A leucine that meets both helices of the starting minibinder marks this site on a rhodanese domain-containing protein from Pezizomycotina. All structures and binding outcomes here are computed, and none is measured.

Target: MTTPPTTTTTQTSTEKDAKEQPWHAFFPAPRTTHPKVVKREDVLAMLKSGTTDRPGRDFLLVDVRRNDHEGGTIRSSLNLPAQSLYHGIPTLYALATAASVPLVVFYCGSCNGRGPRAAGWFADYIDDQARTRTQDSTDGETAPQVQQVQMQSAILEGGIKGWVAGGEEYVKLVDGFEREVWEKTKTTK

Starting binder: DDDDDDYYKIREQIAEAIVKIAEKLKKAKDEDDREEILKQLQKALKRFKDFMQEMNDPDDDDDD

That leucine is the target's L95. Binder helix 1 lies along the target helix carrying it, while helix 2 crosses the strand at target L78 and L80. Every edit is made in the binder.

## Design 1

What do R11D, E23R and A28S do together? In helix 1, R11 grazes target H87 and E23 grazes target A98, while loop residue A28 brushes target R54 and P55.

Predicted affinity decreases sharply, and no reliable pose emerges. Two charges reverse and a hydroxyl appears at once, so no single edit can be blamed.

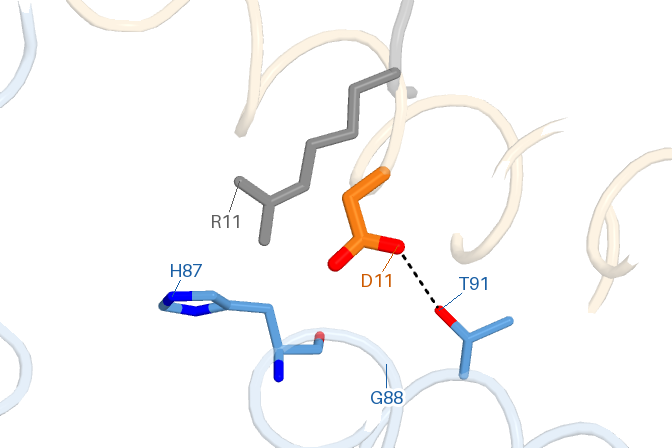
R11D near target H87, G88 and T91, with the old side chain gray, the new one orange and target residues blue. Only one of the repeated predictions is pictured each time, with dashes for its possible hydrogen bonds; the text goes by what most predictions agree on, which may be fewer bonds.

## Design 2

How does A15S fare, where the helix 1 alanine rests against target T91?

The modelled interface deteriorates badly, leaving the binder's placement uncertain. Serine is more polar and less suited to a helix, so this close contact probably favors a small nonpolar group.

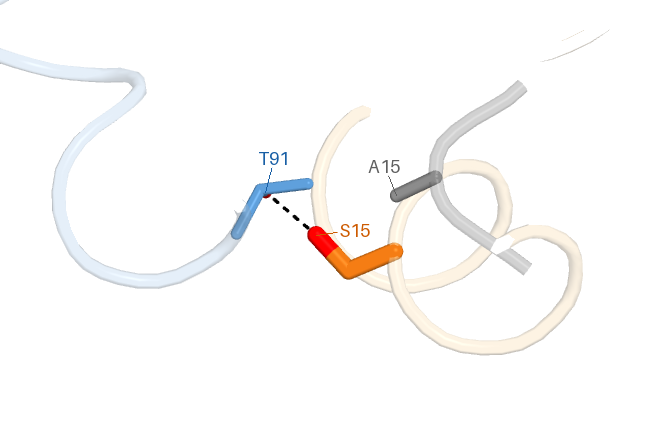
A15S beside target T91.

## Design 3

What follows from A28Y, in the loop between the helices, where alanine only skims target R54 and P55?

The edit is predicted to weaken binding greatly, with no dependable pose. The ring may crowd the target's loop or distort the binder's turn.

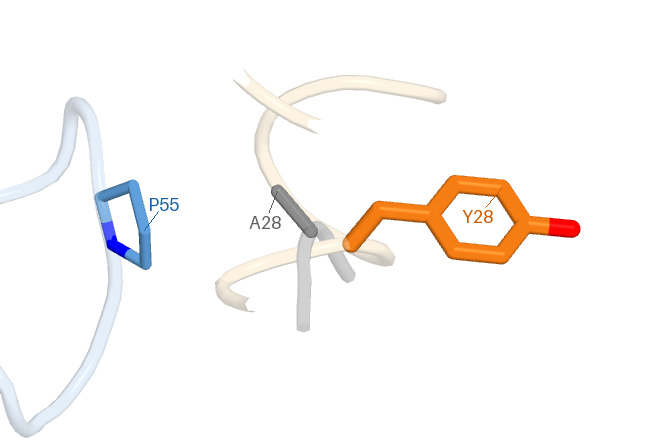
A28Y near target P55, overlaid on the earlier pose.

## Design 4

Does D60Y matter in the acidic tail, where aspartate lightly touches target Q83?

Predicted affinity stays about level. The pose moves and tyrosine finds no lasting partner, suggesting that it replaces one marginal side chain with another. The starting binder remains the best design so far.

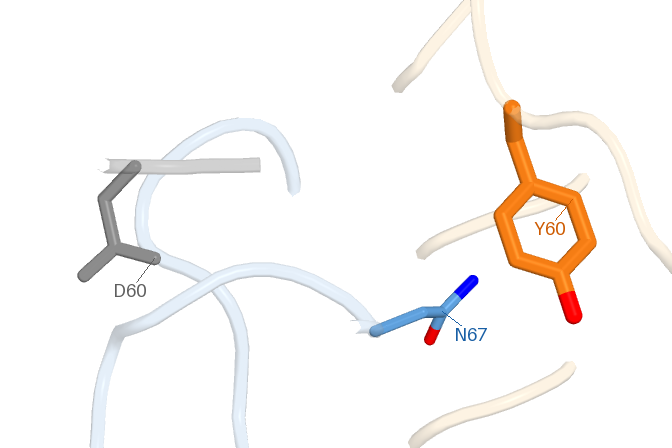
D60Y near target N67, with the old binder overlaid on the new pose.

## Design 5

What happens with A22G and D32A? A22 in helix 1 sits against target L95, and D32 in helix 2 has no steady target contact.

The modelled interaction gets stronger, and both edits carry forward. G22 just grazes target L95, A98 and A99, while A32 stays out of contact. As the pose shifts, binder P58 meets target Q83, binder D62 forms a salt bridge with target R114, and binder L45 leaves target L95. Losing a methyl may let helix 1 settle differently, but neither edit is tested alone.

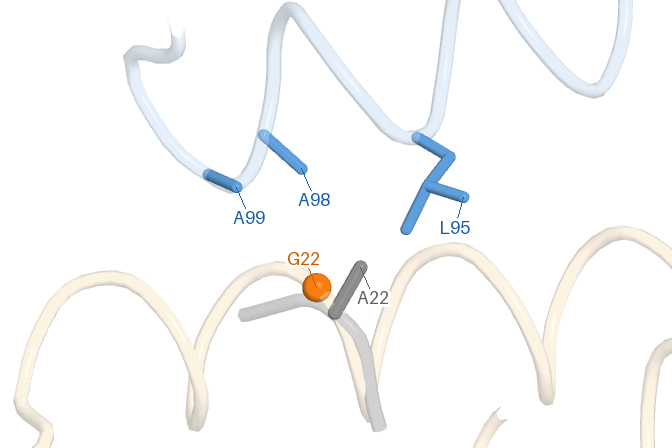
A22G beside target L95, A98 and A99.

## Design 6

What does M52N change at the end of helix 2, where methionine leans on target H87?

It is predicted to strengthen binding and joins the best design so far. N52 rests on target S84 and hydrogen-bonds to its backbone, so a short amide probably suits this polar edge. The binder repositions, with its E35 gaining a hydrogen bond to target S76 and its P58 and D62 losing their recent contacts.

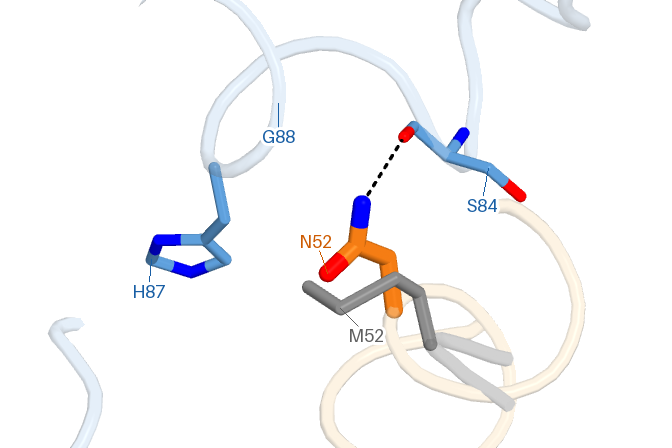
M52N among target S84, H87 and G88.

## Design 7

What about A28I, now that this loop alanine has no steady target contact?

Predicted affinity decreases steeply, and the pose becomes unreliable. Lost contacts cannot explain this. As with tyrosine, the turn may lack room for a larger side chain.

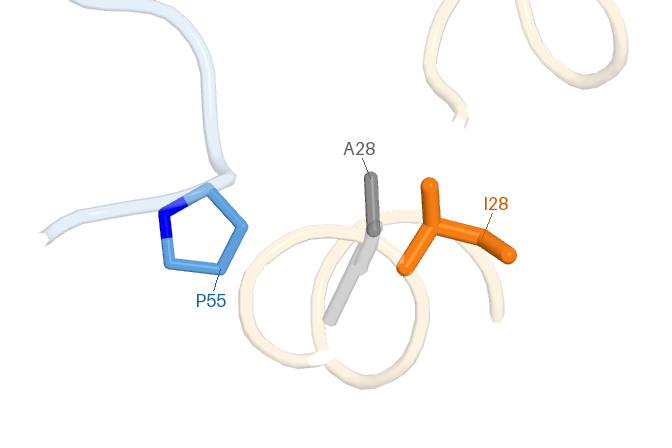
A28I near target P55, overlaid on the earlier pose.

## Design 8

How does L38Y affect helix 2, where leucine lies against target S76 and L78?

The modelled interaction is essentially unchanged, and the edit is set aside. Y38 keeps both contacts, reaches target P55 and G56, and hydrogen-bonds to the S76 backbone. In the shifted pose, binder L25 meets target G56 and binder E31 forms a salt bridge with target R54. However, binder E35 and Q42 lose hydrogen bonds to target S76 and N79, so gains and losses may cancel.

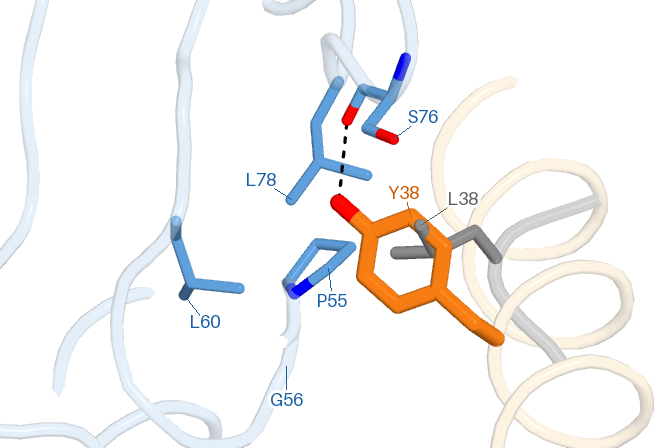
L38Y among target P55, G56, L60, S76 and L78.

## Design 9

What comes of L41Q with D64G? L41 in helix 2 contacts target L78 and L95, while terminal D64 has no regular partner.

The pair is predicted to weaken binding severely, and no trustworthy pose results. A polar amide between two leucines is the likelier cause, though the tail edit could contribute.

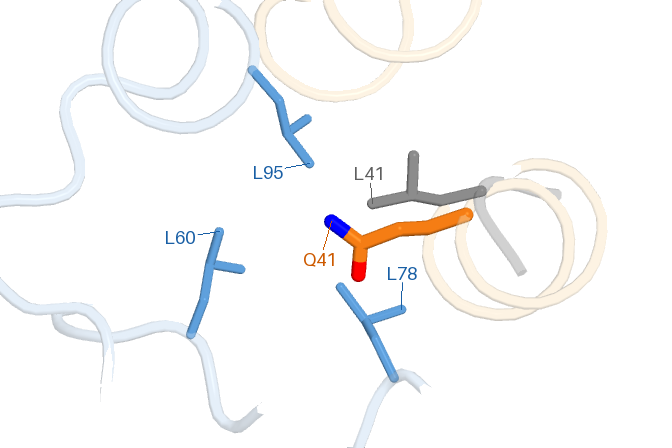
L41Q near target L60, L78 and L95, overlaid on the earlier pose.

## Design 10

How do V19L and A28I combine? V19 in helix 1 touches target A94, and A28 has no stable contact.

The modelled interaction gets much weaker, with no convincing pose. A28I has this effect alone, so little can be learned about leucine at position 19.

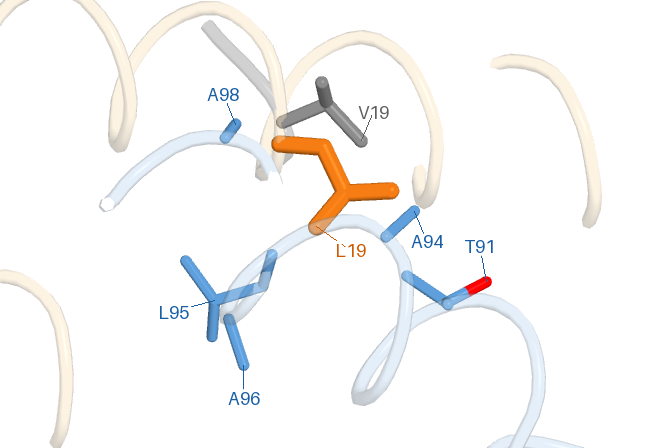
V19L near target T91, A94, L95 and A98, overlaid on the earlier pose.

## Design 11

Where do R34G, D60E and D63A lead? R34 in helix 2 lies against the like-charged target R57 and hydrogen-bonds to the backbone of target F59. In the tail, D60 skims target R66 and D63 makes no steady contact.

Predicted affinity decreases greatly, and placement is uncertain. Glycine removes the arginine's hydrogen bond and may loosen the helix, but the tail edits cannot be excluded.

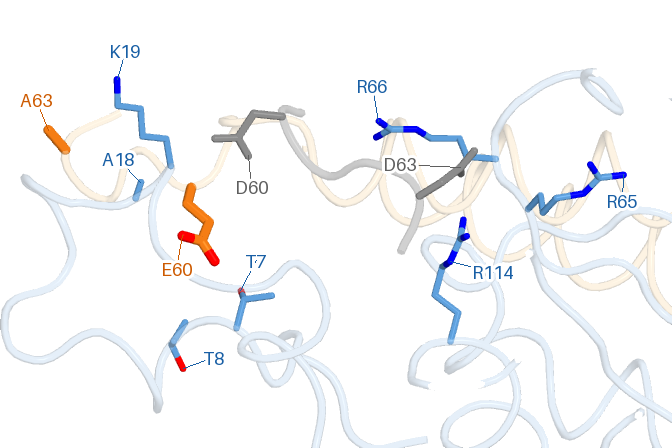
D63A and D60E near target R65, R66 and R114, overlaid on the earlier pose.

## Design 12

What results from L38I and Q53E? L38 contacts target S76 and L78, while Q53, just past helix 2, brushes target R66 and S84.

The modelled interface deteriorates markedly. Yet I38 keeps both partners, E53 loses only faint contacts, and the shifted pose gives binder R34 a hydrogen bond to target S76. The contacts do not explain a loss this large.

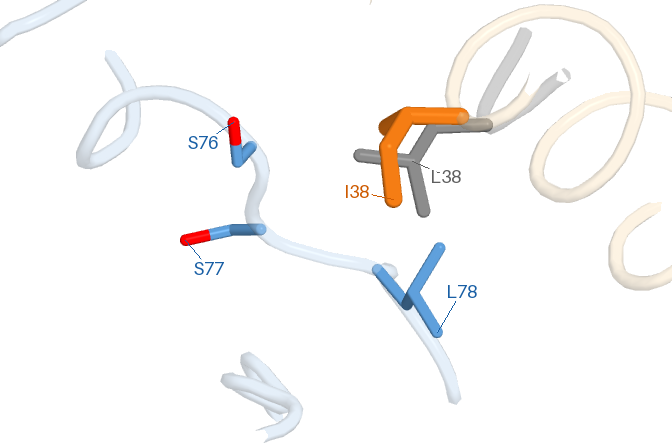
L38I beside target S76, S77 and L78.

## Design 13

What is the effect of D30N with F48K? Loop residue D30 has no consistent partner, and F48 in helix 2 covers target G88 and T91.

The modelled interaction gets far weaker, without a credible pose. A flat ring suits the surface beside a glycine, and charged lysine probably replaces it poorly, although D30N may share responsibility.

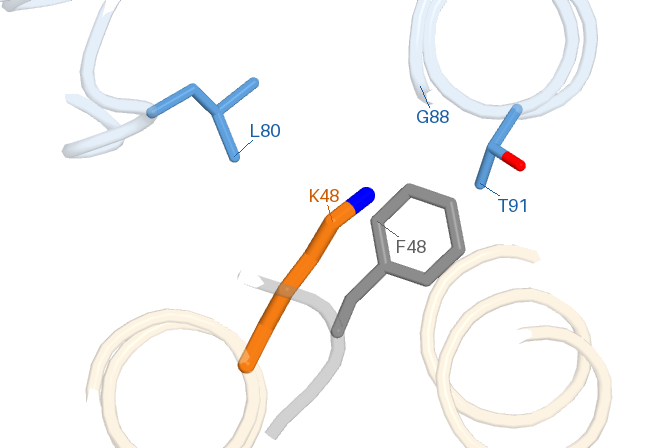
F48K near target L80, G88 and T91.

## Design 14

Does K43R make a difference at a helix 2 position with no steady target contact?

Predicted affinity hardly moves, and the edit is not kept. Although the pose shifts, arginine also finds no partner, as fits a swap that preserves charge outside the interface.

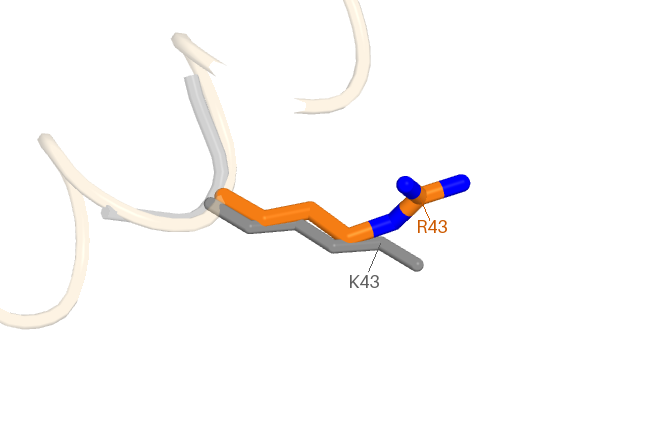
K43R, with no target residue close enough to draw.

## Design 15

How do G22A and L41Y fare? G22 grazes target L95, A98 and A99, and L41 rests on target L78 and L95.

They are predicted to weaken binding drastically, leaving no reliable pose. The starting binder accommodates A22, so the bulky ring is the stronger suspect. Together with L41Q, this suggests that leucine's size and nonpolar character both matter, though neither edit is isolated.

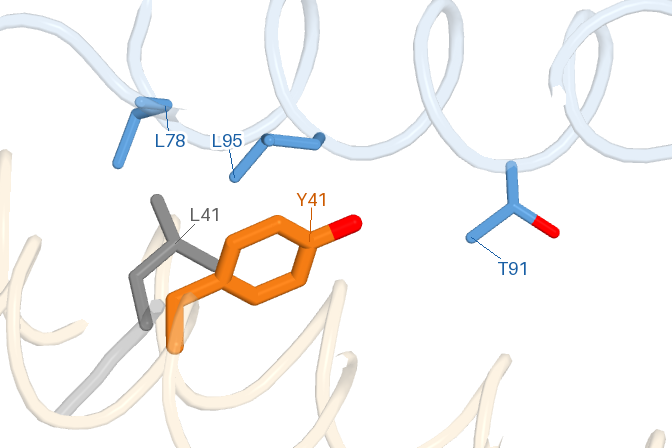
L41Y near target L78, T91 and L95, overlaid on the earlier pose.

## Design 16

What does E23R do alone, where glutamate just reaches target A98?

The modelled interface holds about steady, and the edit is dropped. The pose moves, but arginine makes the same glancing contact, so charge seems unimportant here. This points toward R11D or A28S in design 1, although that binder differed elsewhere.

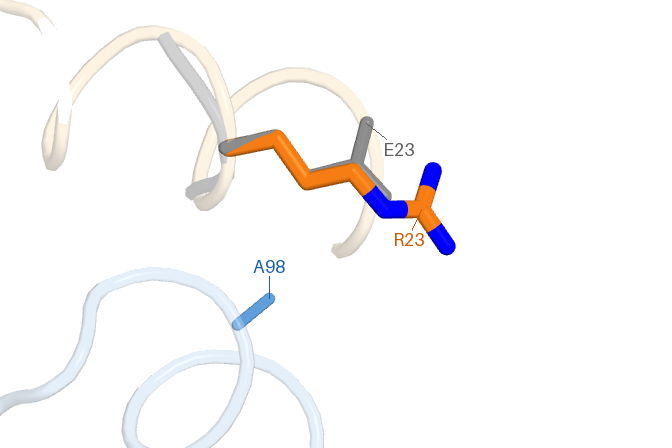
E23R beside target A98.

## Design 17

What happens when L38Y accompanies L45V and D63A? In helix 2, L38 touches target S76 and L78, and L45 touches target L78. D63 has no lasting contact.

The modelled interface improves, and all three edits carry forward. Y38 contacts target P55, G56, L60 and S76, hydrogen-bonding to the S76 backbone. V45 reaches target L78 and L80, while A63 stays free. The pose shifts, with the same gains at binder L25 and E31 and losses at E35 and Q42 as in design 8.

Since L38Y alone is neutral, the gain appears to need at least one companion edit. The shorter valine may help helix 2 sit against the strand, but its role is not isolated.

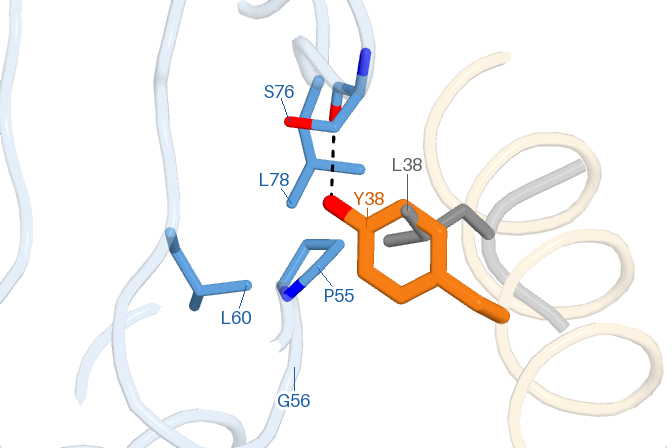
L38Y among target P55, G56, L60, S76 and L78.

## Design 18

What do R34V, M55Q and D62E bring? R34 lies against target R54 and R57, tail residue M55 has no steady contact, and D62 forms a salt bridge with target R114.

Predicted affinity decreases, and the edits are discarded. V34 only skims target P55, Q55 finds no partner, and E62 merely brushes target R114. The lost packing and salt bridge may outweigh any relief from repulsion by target R57.

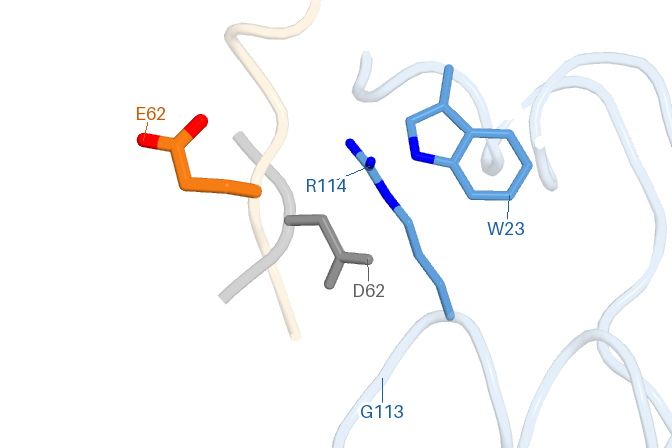
D62E near target W23, G113 and R114.

## What the target favors

Design 17 is the best overall, with far stronger predicted binding than the start and a confidently modelled interface. It carries A22G, D32A, L38Y, L45V, M52N and D63A.

Final binder: DDDDDDYYKIREQIAEAIVKIGEKLKKAKDEADREEIYKQLQKAVKRFKDFNQEMNDPDDDDAD

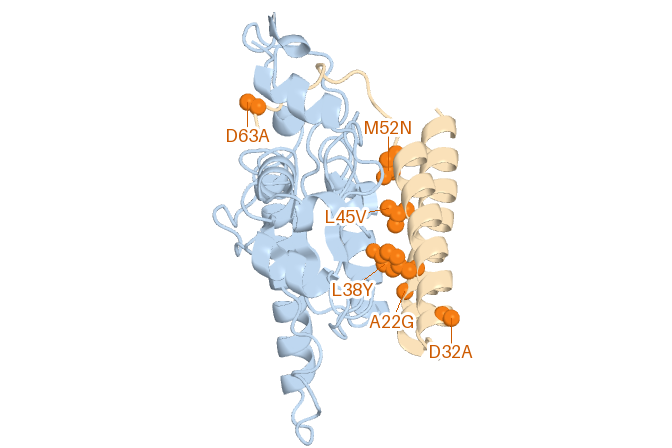
The final complex, with the target pale blue, the binder pale orange and side chains that differ from the start as orange spheres.

The predictions favor a nonpolar core. In helix 1, small A15 meets target T91, while aliphatic I18 and V19 cover target T91, A94 and L95. In helix 2, L41 spans target L78 and L95, compact V45 meets target L78 and L80, and aromatic F48 covers target L80, G88 and T91.

Around this core, the modelled binder places Y38 at the target's S76 backbone, a long R34 against target R54 and R57, and hydrogen-bonding K26 and K49 at target S100 and N79. Acidic E31 pairs with target R54, and D62 and D64 with target R114. Asparagine is favored over methionine at binder position 52, although its S84 contact is not among the final ones.

The clearest predicted liabilities in the binder are serine at position 15 and bulk at position 28. With less certainty, because the edits come in groups, the predictions also disfavor polar or large residues at position 41, lysine at 48 and short side chains at 34.